Engineer: A histidine at the end of a helix marks this site on our target, the UPF0102 protein PvtlMGM1_1493 from Bacteroidales. The binder is a nanobody, numbered sequentially along its chain.

Target: MAEHNDFGQWGERVAADFLEQKGYGIMRRNWRFGHRDIDIIAVDRDTLVIAEVKTRAGNTLTEPETAVDSRKMRSLAMAANAFVKKHGIDAPIRFDIIAVTGASGGEYSINHIKDAFTPLPY

Starting nanobody: EVQLVESGGGLVQPGGSLRLSCAASGFLFRFYTMYWVRQAPGKGLEWVSEINSNGSSTKYPQSVRGRFTISRDNAKNTLYLQMNSLRPEDTAVYYCAKALEEPSGELTDSDFDVRGQGTLVTVSS

This is the structural model for those sequences.
């Protein structure tokens, strides 16, 4: 149904706008590497930021905003490494979560969790 | 506002050389793979050079390989194209562009963020 796709797309647009207002440079949205997706790739000064966007209605109470399972963490790390190698980027990488709670056309809030996880180097 | 300003074009005889420049502003230039593309009269866009963010990797199609050299100066936010051994078929408007995706031989407008007016290179006797 179009409304489900619109809700996620709205959340990602809100997150990208939020980062731009904070002075980040948006490089890519919805970047794909094989079956892996990165919601937002941005730059905060000298740091490459891989941002995962979580969009939810205001009545969601069961999962912490910071929750990213180990498979998703590994997938994001692999995609980020591929992006950096492909483009020759020599910068530290930071993984953020941007939680957008609310509804399109209504009230919403943003919780930007910087450095939300660090993929294990192993 | 993203701006890309090309310069350095002109009239040159076959076998001659030109150096094109592209001044970039409004984005973090050093983080982007940059491209030169060209459009010959009555033709579509043709990719002619690629350079990654730190300059460690460059790529060229066979039509210009060995004759064109792309380079960048990240401290000056400037992209360059050295064109040697120019041929009449190199006549085109040349544009610089930023994109994160590498084209696979054929260009589409969605692959490149072309913002400038370009610079005309004419190669004729």
């Amino acid at each position: 149904m179009a409304e489900h796709n619109d809700f996620g797309q709205w959340g990602e647009r809100v997150a990208a706008d939020f980062l731009e207002q904070k002075g980040y440079g948006i490089m890519r949205r919805n970047w794909r590497f094989g079956h892996r997706d990165i919601d937002i790739i941005a730059v905060d000064r000298d740091t490459l930021v891989i941002a995962e966007v979580k969009t939810r209605a205001g009545n969601t109470l069961t999962e912490p905003e910071t929750a990213v399972d180990s498979r998703k963490m590994r997938s994001l790390a692999m995609a980020a490494n591929a992006f950096v190698k492909k483009h020759g980027i020599d910068a530290p990488i930071r993984f953020d979560i941007i939680a957008v709670t609310g509804a399109s056309g209504g009230e919403y809030s943003i919780n930007h969790i910087k450095d939300a996880f660090t993929p294990l180097p192993y | 506002e993203v701006q890309l300003v090309e310069s350095g074009g002109g009239l040159v005889q076959p076998g001659g050389s030109l150096r094109l420049s592209c001044a970039a502003s409004g984005f973090l230039f050093r983080f982007y793979t940059m491209y030169w593309v060209r459009q010959a009269p009555g033709k579509g866009l043709e990719w002619v050079s690629e350079i990654n963010s730190n300059g460690s990797s460059t790529k060229y199609p066979q039509s210009v390989r060995g004759r064109f050299t792309i380079s960048r100066d990240n401290a000056k936010n400037t992209l360059y194209l050295q064109m040697n051994s120019l041929r009449p078929e190199d006549t085109a408007v040349y544009y610089c562009a930023k994109a994160l995706e590498e084209p696979s031989g054929e260009l589409t407008d969605s692959d490149f963020d072309v913002r400038g007016q370009g610079t005309l290179v004419t190669v004729s006797s």

How do they meet?

Analyst: That histidine, target H87, hydrogen-bonds with binder T33 and S53, while binder N54 engages the loop after it. In CDR1, F31 lies against target M27, V43, D46, I89 and A91. All structures and binding effects here are computed, so treat them as plausible estimates rather than measurements.

Engineer: The first trial combines R30Y in CDR1 with N52H in CDR2. What is the expected effect?

Analyst: They are expected to diminish binding. Binder R30 has a salt bridge with target D46, which tyrosine cannot reproduce, and N52 rests against target H87. The variant has no reliable pose, and either swap could be responsible.

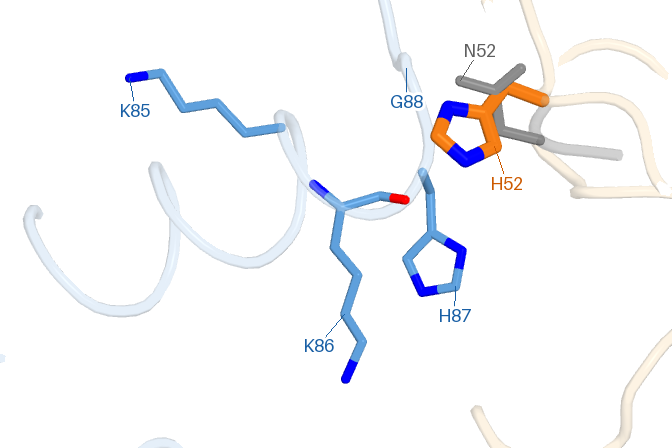
N52H near target K86, H87 and G88, with the old side chain gray, the new one orange and target residues blue. The close-ups each come from a single predicted structure, whose polar contacts are dashed; the description keeps to bonds found in a majority of the models.

Engineer: Does F31Y make the association less stable?

Analyst: Yes, it is predicted to become less stable. The tyrosine's contacts are uncertain, but its hydroxyl may be costly to bury among the target's nonpolar M27, V43, I89 and A91.

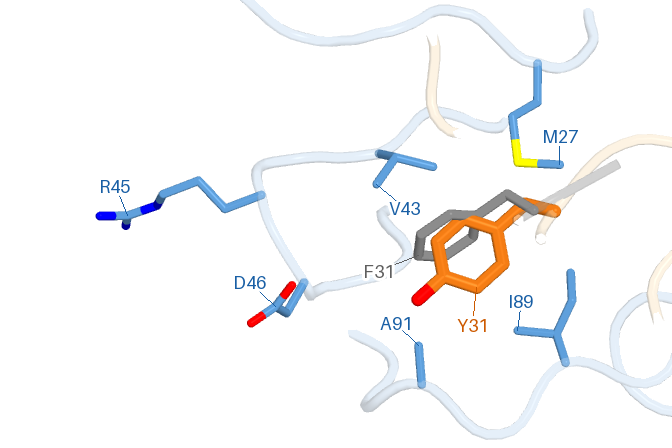
F31Y with target M27, V43, D46, I89 and A91.

Engineer: What would F31Y together with Y32H do to binding strength?

Analyst: The prediction is that they weaken it. Binder Y32 leans on target M27, and a smaller, more polar histidine may cover it less well. Without a dependable pose or a separate trial, its share is unclear.

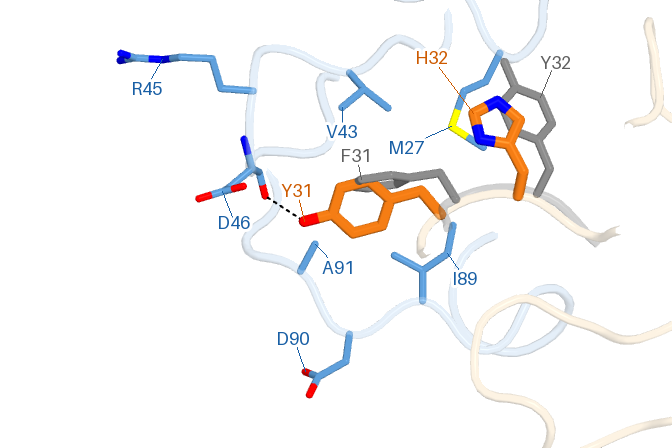
F31Y and Y32H with target M27, V43, I89 and A91.

Engineer: Does pairing F31Y with S53Y raise, lower or preserve binding?

Analyst: It lowers predicted binding, so the starting design remains the current lead. In CDR2, S53 hydrogen-bonds to the backbone of target H87, where a ring might be crowded. The new arrangement is unresolved, and F31Y alone could explain the loss.

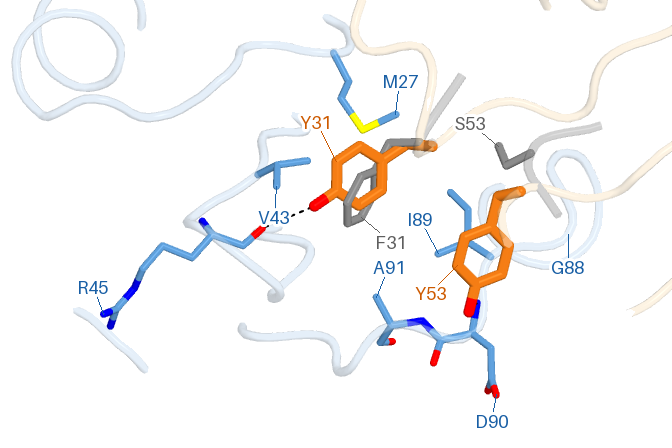
F31Y and S53Y with target M27, V43, G88 and I89.

Engineer: What effect is expected from L28K in CDR1 with E102Y in CDR3?

Analyst: They are expected to enhance binding, and both enter the current lead. Lysine keeps leucine's contact with target V43 and also lies along R45. Where glutamate only grazes target K86, tyrosine rests against target R28 and makes a backbone hydrogen bond to it. Binder R30 also gains a hydrogen bond to target D90's backbone, and binder F31 reaches target T47. The broader interface may explain the gain, though neither swap is isolated.

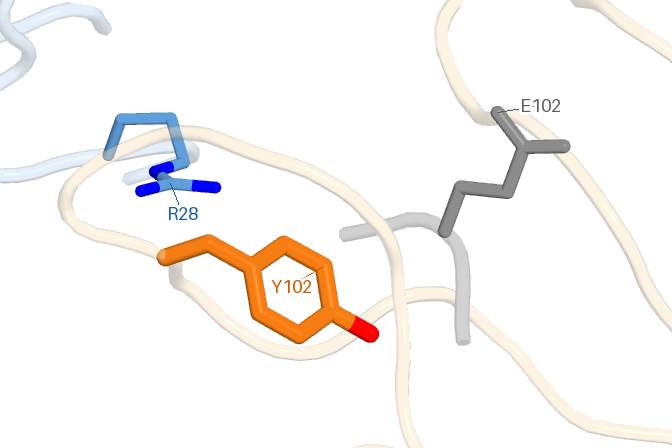
E102Y beside target R28, with the old binder laid onto the new pose.

Engineer: Do Y32L and N54G destabilize the association?

Analyst: Yes, the modelled association is far less stable, with no trustworthy pose. Leucine removes the aromatic ring against target M27. Glycine removes a CDR2 amide that hydrogen-bonds to target D90 and the backbone of G88, and it may loosen the binder's loop.

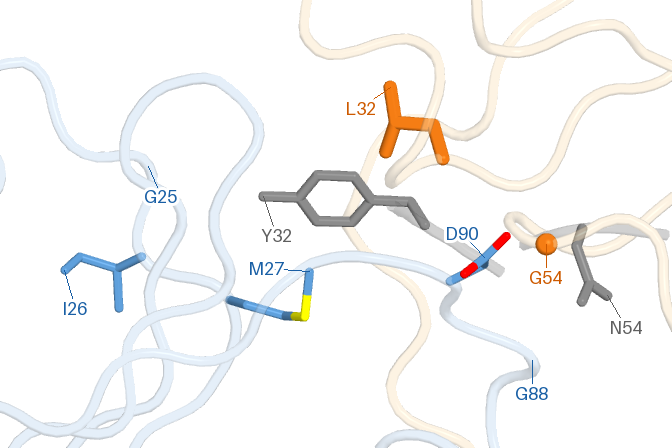
N54G and Y32L with target M27, G88 and D90.

Engineer: What would you expect from K28L with E101G?

Analyst: Probably weaker binding, by the prediction. Leucine still touches target V43 and R45. In CDR3, E101 only skims target M27, R28 and R29, and glycine skims M27 and R28. Binder F31 loses target T47, but these small changes don't clearly explain the result.

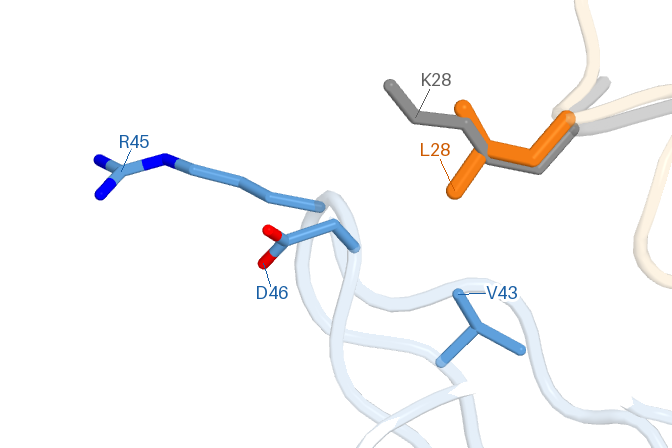
K28L with target V43, R45 and D46.

Engineer: Does S53A raise, lower or preserve binding?

Analyst: It raises computed binding and joins the current lead. Alanine keeps the backbone-to-backbone hydrogen bond with target H87 and the packing against I89, giving up the hydroxyl's bond to H87. Perhaps that bond doesn't repay the cost of taking a hydroxyl out of water, while a methyl suits the neighboring isoleucine.

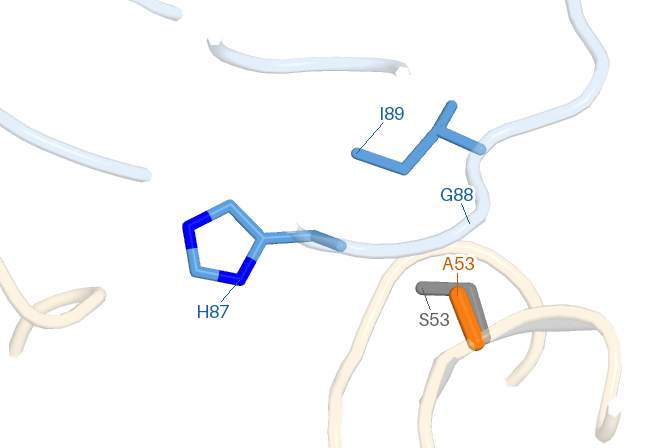
S53A with target H87, G88 and I89.

Engineer: What is the expected effect of A53S with N54S?

Analyst: They are expected to diminish binding greatly, and the binder cannot be placed with confidence. A53S undoes the previous gain. Serine at binder position 54 may be too short to replace asparagine's side-chain bonds to target G88 and D90.

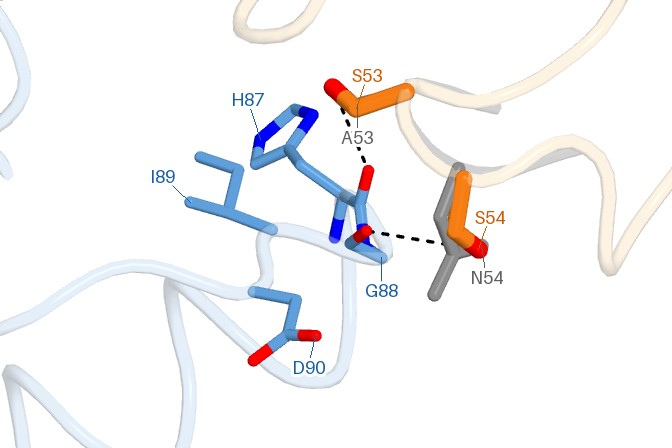
N54S and A53S with target H87, G88, I89 and D90.

Engineer: Do Y32W and N52S make the complex less stable?

Analyst: No, it is predicted to become more stable, and the current lead takes both. Tryptophan sits against target M27 as tyrosine does, possibly covering it better with its larger ring. Serine trades asparagine's packing against target H87 for a light touch on H87 and G88. The credit can't be divided.

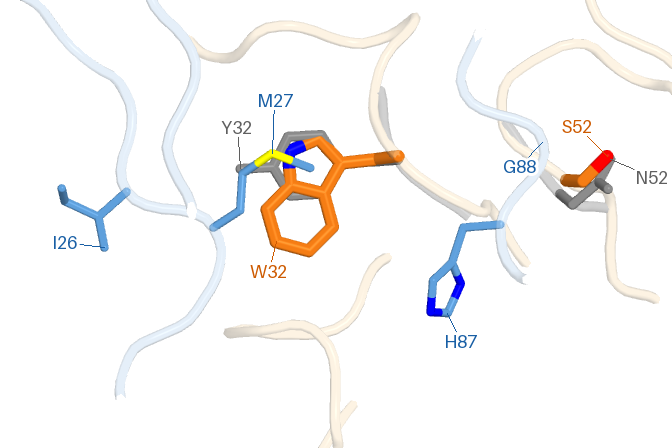
Y32W and N52S with target I26, M27, H87 and G88.

Engineer: What would S52N with E101K do to binding strength?

Analyst: I would expect them to weaken it sharply. Asparagine regains its contact with target H87. Binder E101, now settled against target M27 and R28, becomes a lysine that forms a salt bridge with target E20 instead. The pose shifts, and binder Y102 loses its backbone bond to target R28. Reversing the charge beside that arginine may pull CDR3 out of place.

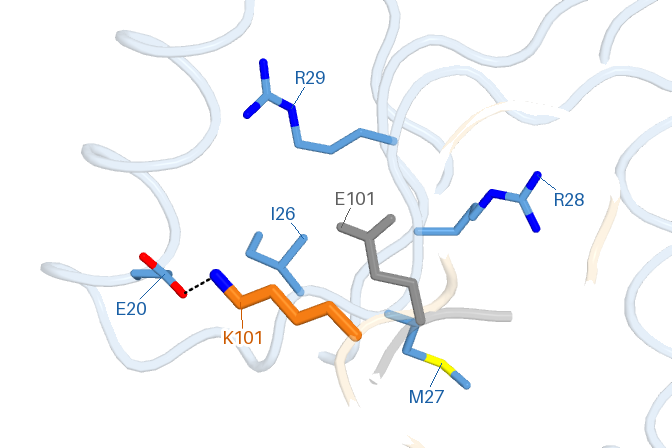
E101K with target E20, M27, R28 and R29.

Engineer: Is binding raised, lowered or preserved by A53E with N54S?

Analyst: It is lowered greatly in the prediction, with no clear binding arrangement. Glutamate brings bulk and charge to where alanine fits against target I89, and serine again removes the amide that engages target G88 and D90. Either could hurt.

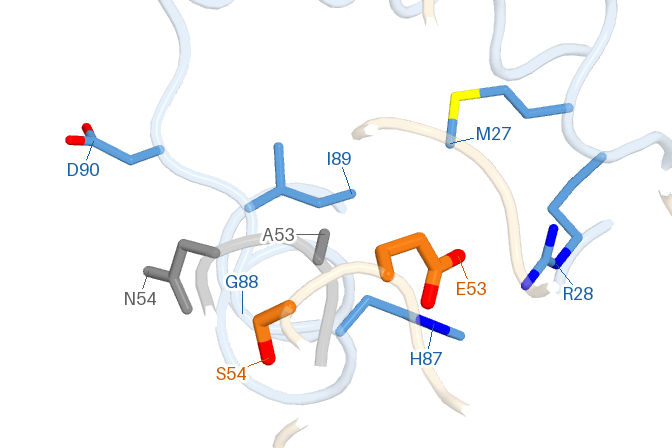
A53E and N54S with target H87, G88, I89 and D90.

Engineer: What effect should I expect from F31R with N54G?

Analyst: Expect much diminished binding. Binder F31 now reaches target T47 and L48 as well as its original neighbors, and a charged arginine seems ill suited to that largely nonpolar patch. Glycine also removes the side-chain bonds to target G88 and D90. No credible pose emerges to show which matters more.

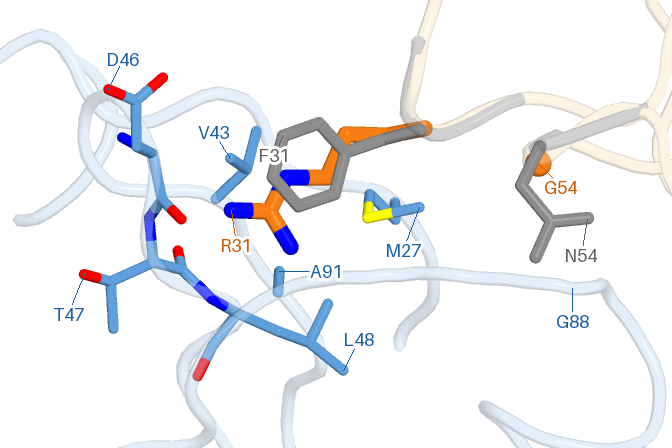
F31R and N54G with target M27, V43, L48 and G88, the variant laid onto the earlier design's pose.

Engineer: Does R30T make the association less stable?

Analyst: No, predicted stability is about the same, and the current lead keeps R30. Threonine makes no lasting target contact, but binder K28 leaves target R45 and takes over the salt bridge with D46, which may compensate.

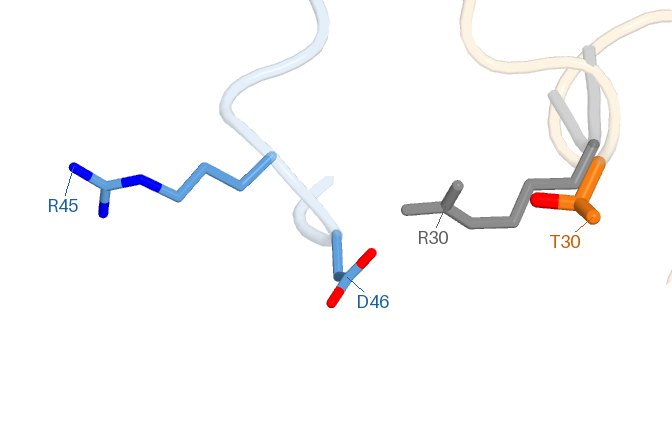
R30T with target R45 and D46.

Engineer: What would E101Y with Y102S do to binding?

Analyst: They would be expected to weaken it. In the current lead, Y102 makes backbone hydrogen bonds with target M27 and R28 and nestles against M27, F83 and H87. Serine holds none of these, suggesting that the ring helps position the backbone. The new tyrosine merely brushes target H87, losing glutamate's packing against M27 and R28.

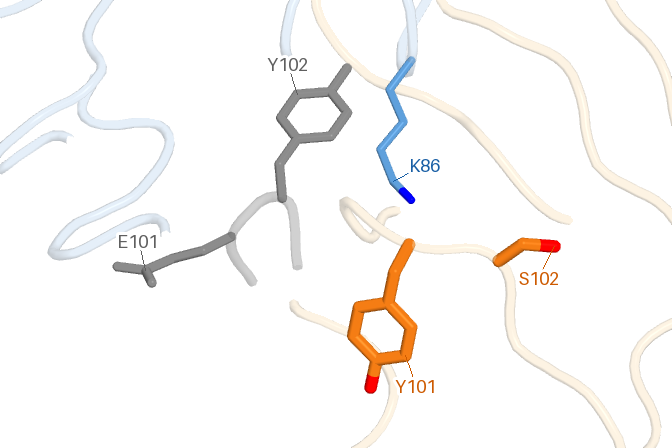
Y102S and E101Y near target K86, with the old binder laid onto the new pose.

Engineer: Do E101M and P103Y raise, lower or preserve binding?

Analyst: They lower modelled binding by a wide margin. Methionine adds target I26 to glutamate's contacts, tyrosine meets target N30 where proline hardly reaches R28 and W31, and binder K28 gains a salt bridge with target D46. However, binder Y102 loses its backbone bond with target M27 and its packing against M27 and F83. Proline's rigidity may hold that part of CDR3 in shape, though the swaps aren't separated.

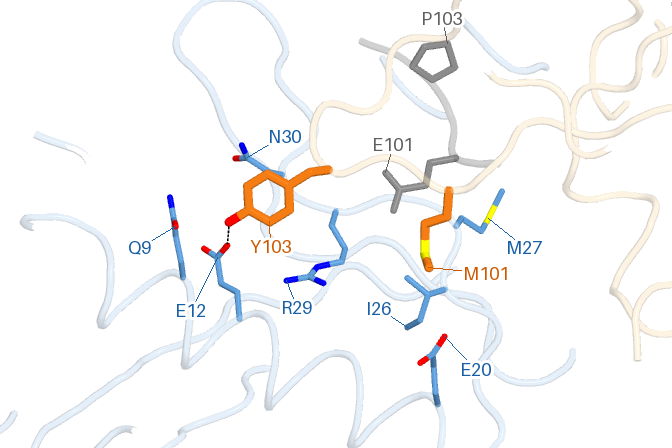
E101M and P103Y with target I26, M27, R29 and N30.

Engineer: What is the expected effect of W32M?

Analyst: It is expected to diminish binding severely. Both side chains touch target M27, so the contacts alone don't explain it. A broad, rigid ring may supply coverage or loop support that flexible methionine cannot.

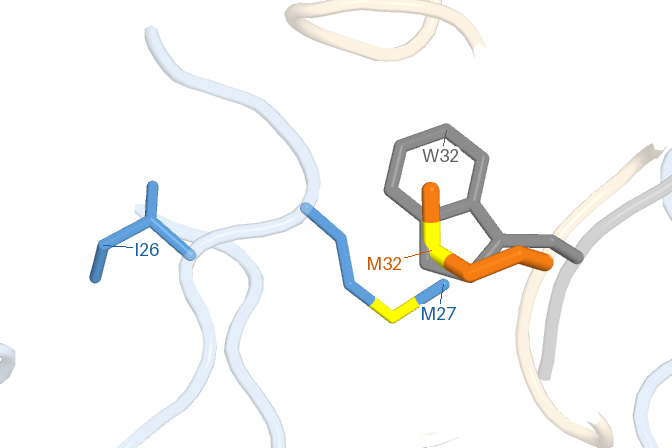
W32M with target I26 and M27.

Engineer: Does T33V in CDR1 destabilize the complex?

Analyst: No, computed stability is about the same, and the current lead keeps T33. Similarly sized valine replaces the hydrogen bond to target H87 with packing, while binder Y102 gains packing against target R28. That hydrogen bond appears dispensable.

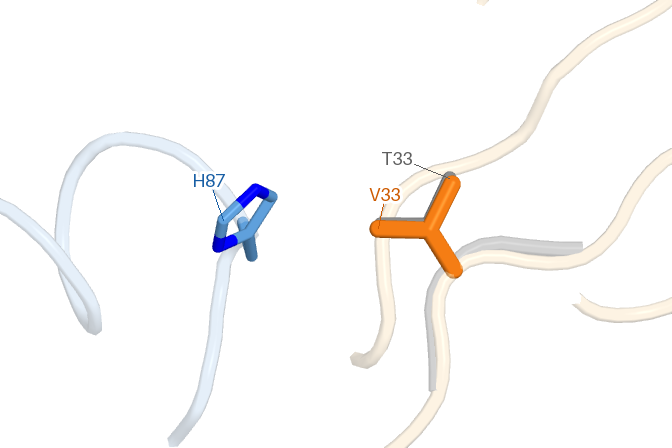
T33V beside target H87.

Engineer: Which design comes out best overall?

Analyst: The one carrying L28K, Y32W, N52S, S53A and E102Y. It is predicted to bind far better than the start, and its interface is modelled with confidence.

Final nanobody: EVQLVESGGGLVQPGGSLRLSCAASGFKFRFWTMYWVRQAPGKGLEWVSEISANGSSTKYPQSVRGRFTISRDNAKNTLYLQMNSLRPEDTAVYYCAKALEYPSGELTDSDFDVRGQGTLVTVSS

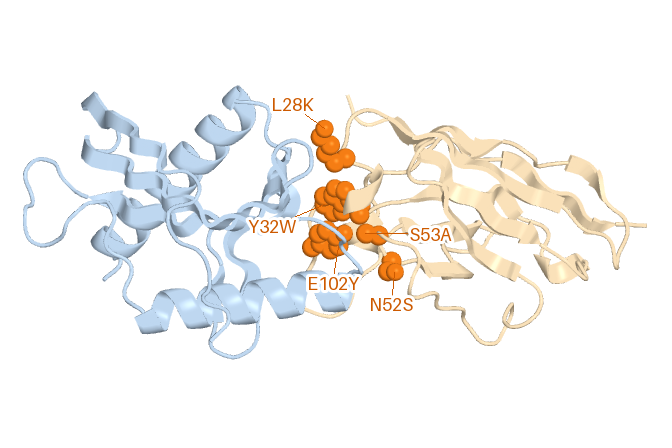
The whole final complex, with the target pale blue, the binder pale orange and side chains that differ from the start as orange spheres.

Engineer: What does this target want from a binder?

Analyst: The predictions favor aromatic side chains around target M27: binder F31 in the nonpolar patch, W32 alongside, and Y102 against target F83 and H87 with its backbone bonded to the strand. In CDR2, they favor a small, nonpolar A53 beside target I89 and the N54 amide facing target G88 and D90. A positive binder residue near target D46 seems useful, whether at 28 or 30, and binder position 33 accepts threonine or valine.

They argue against adding a hydroxyl at binder position 31 or 53 and against methionine at 32. From paired swaps only, they also disfavor charge at 31, bulk at 53, shortening N54, and replacing E101 or P103. New contacts appear to be a poor trade when they cost binder Y102 its hold on the target.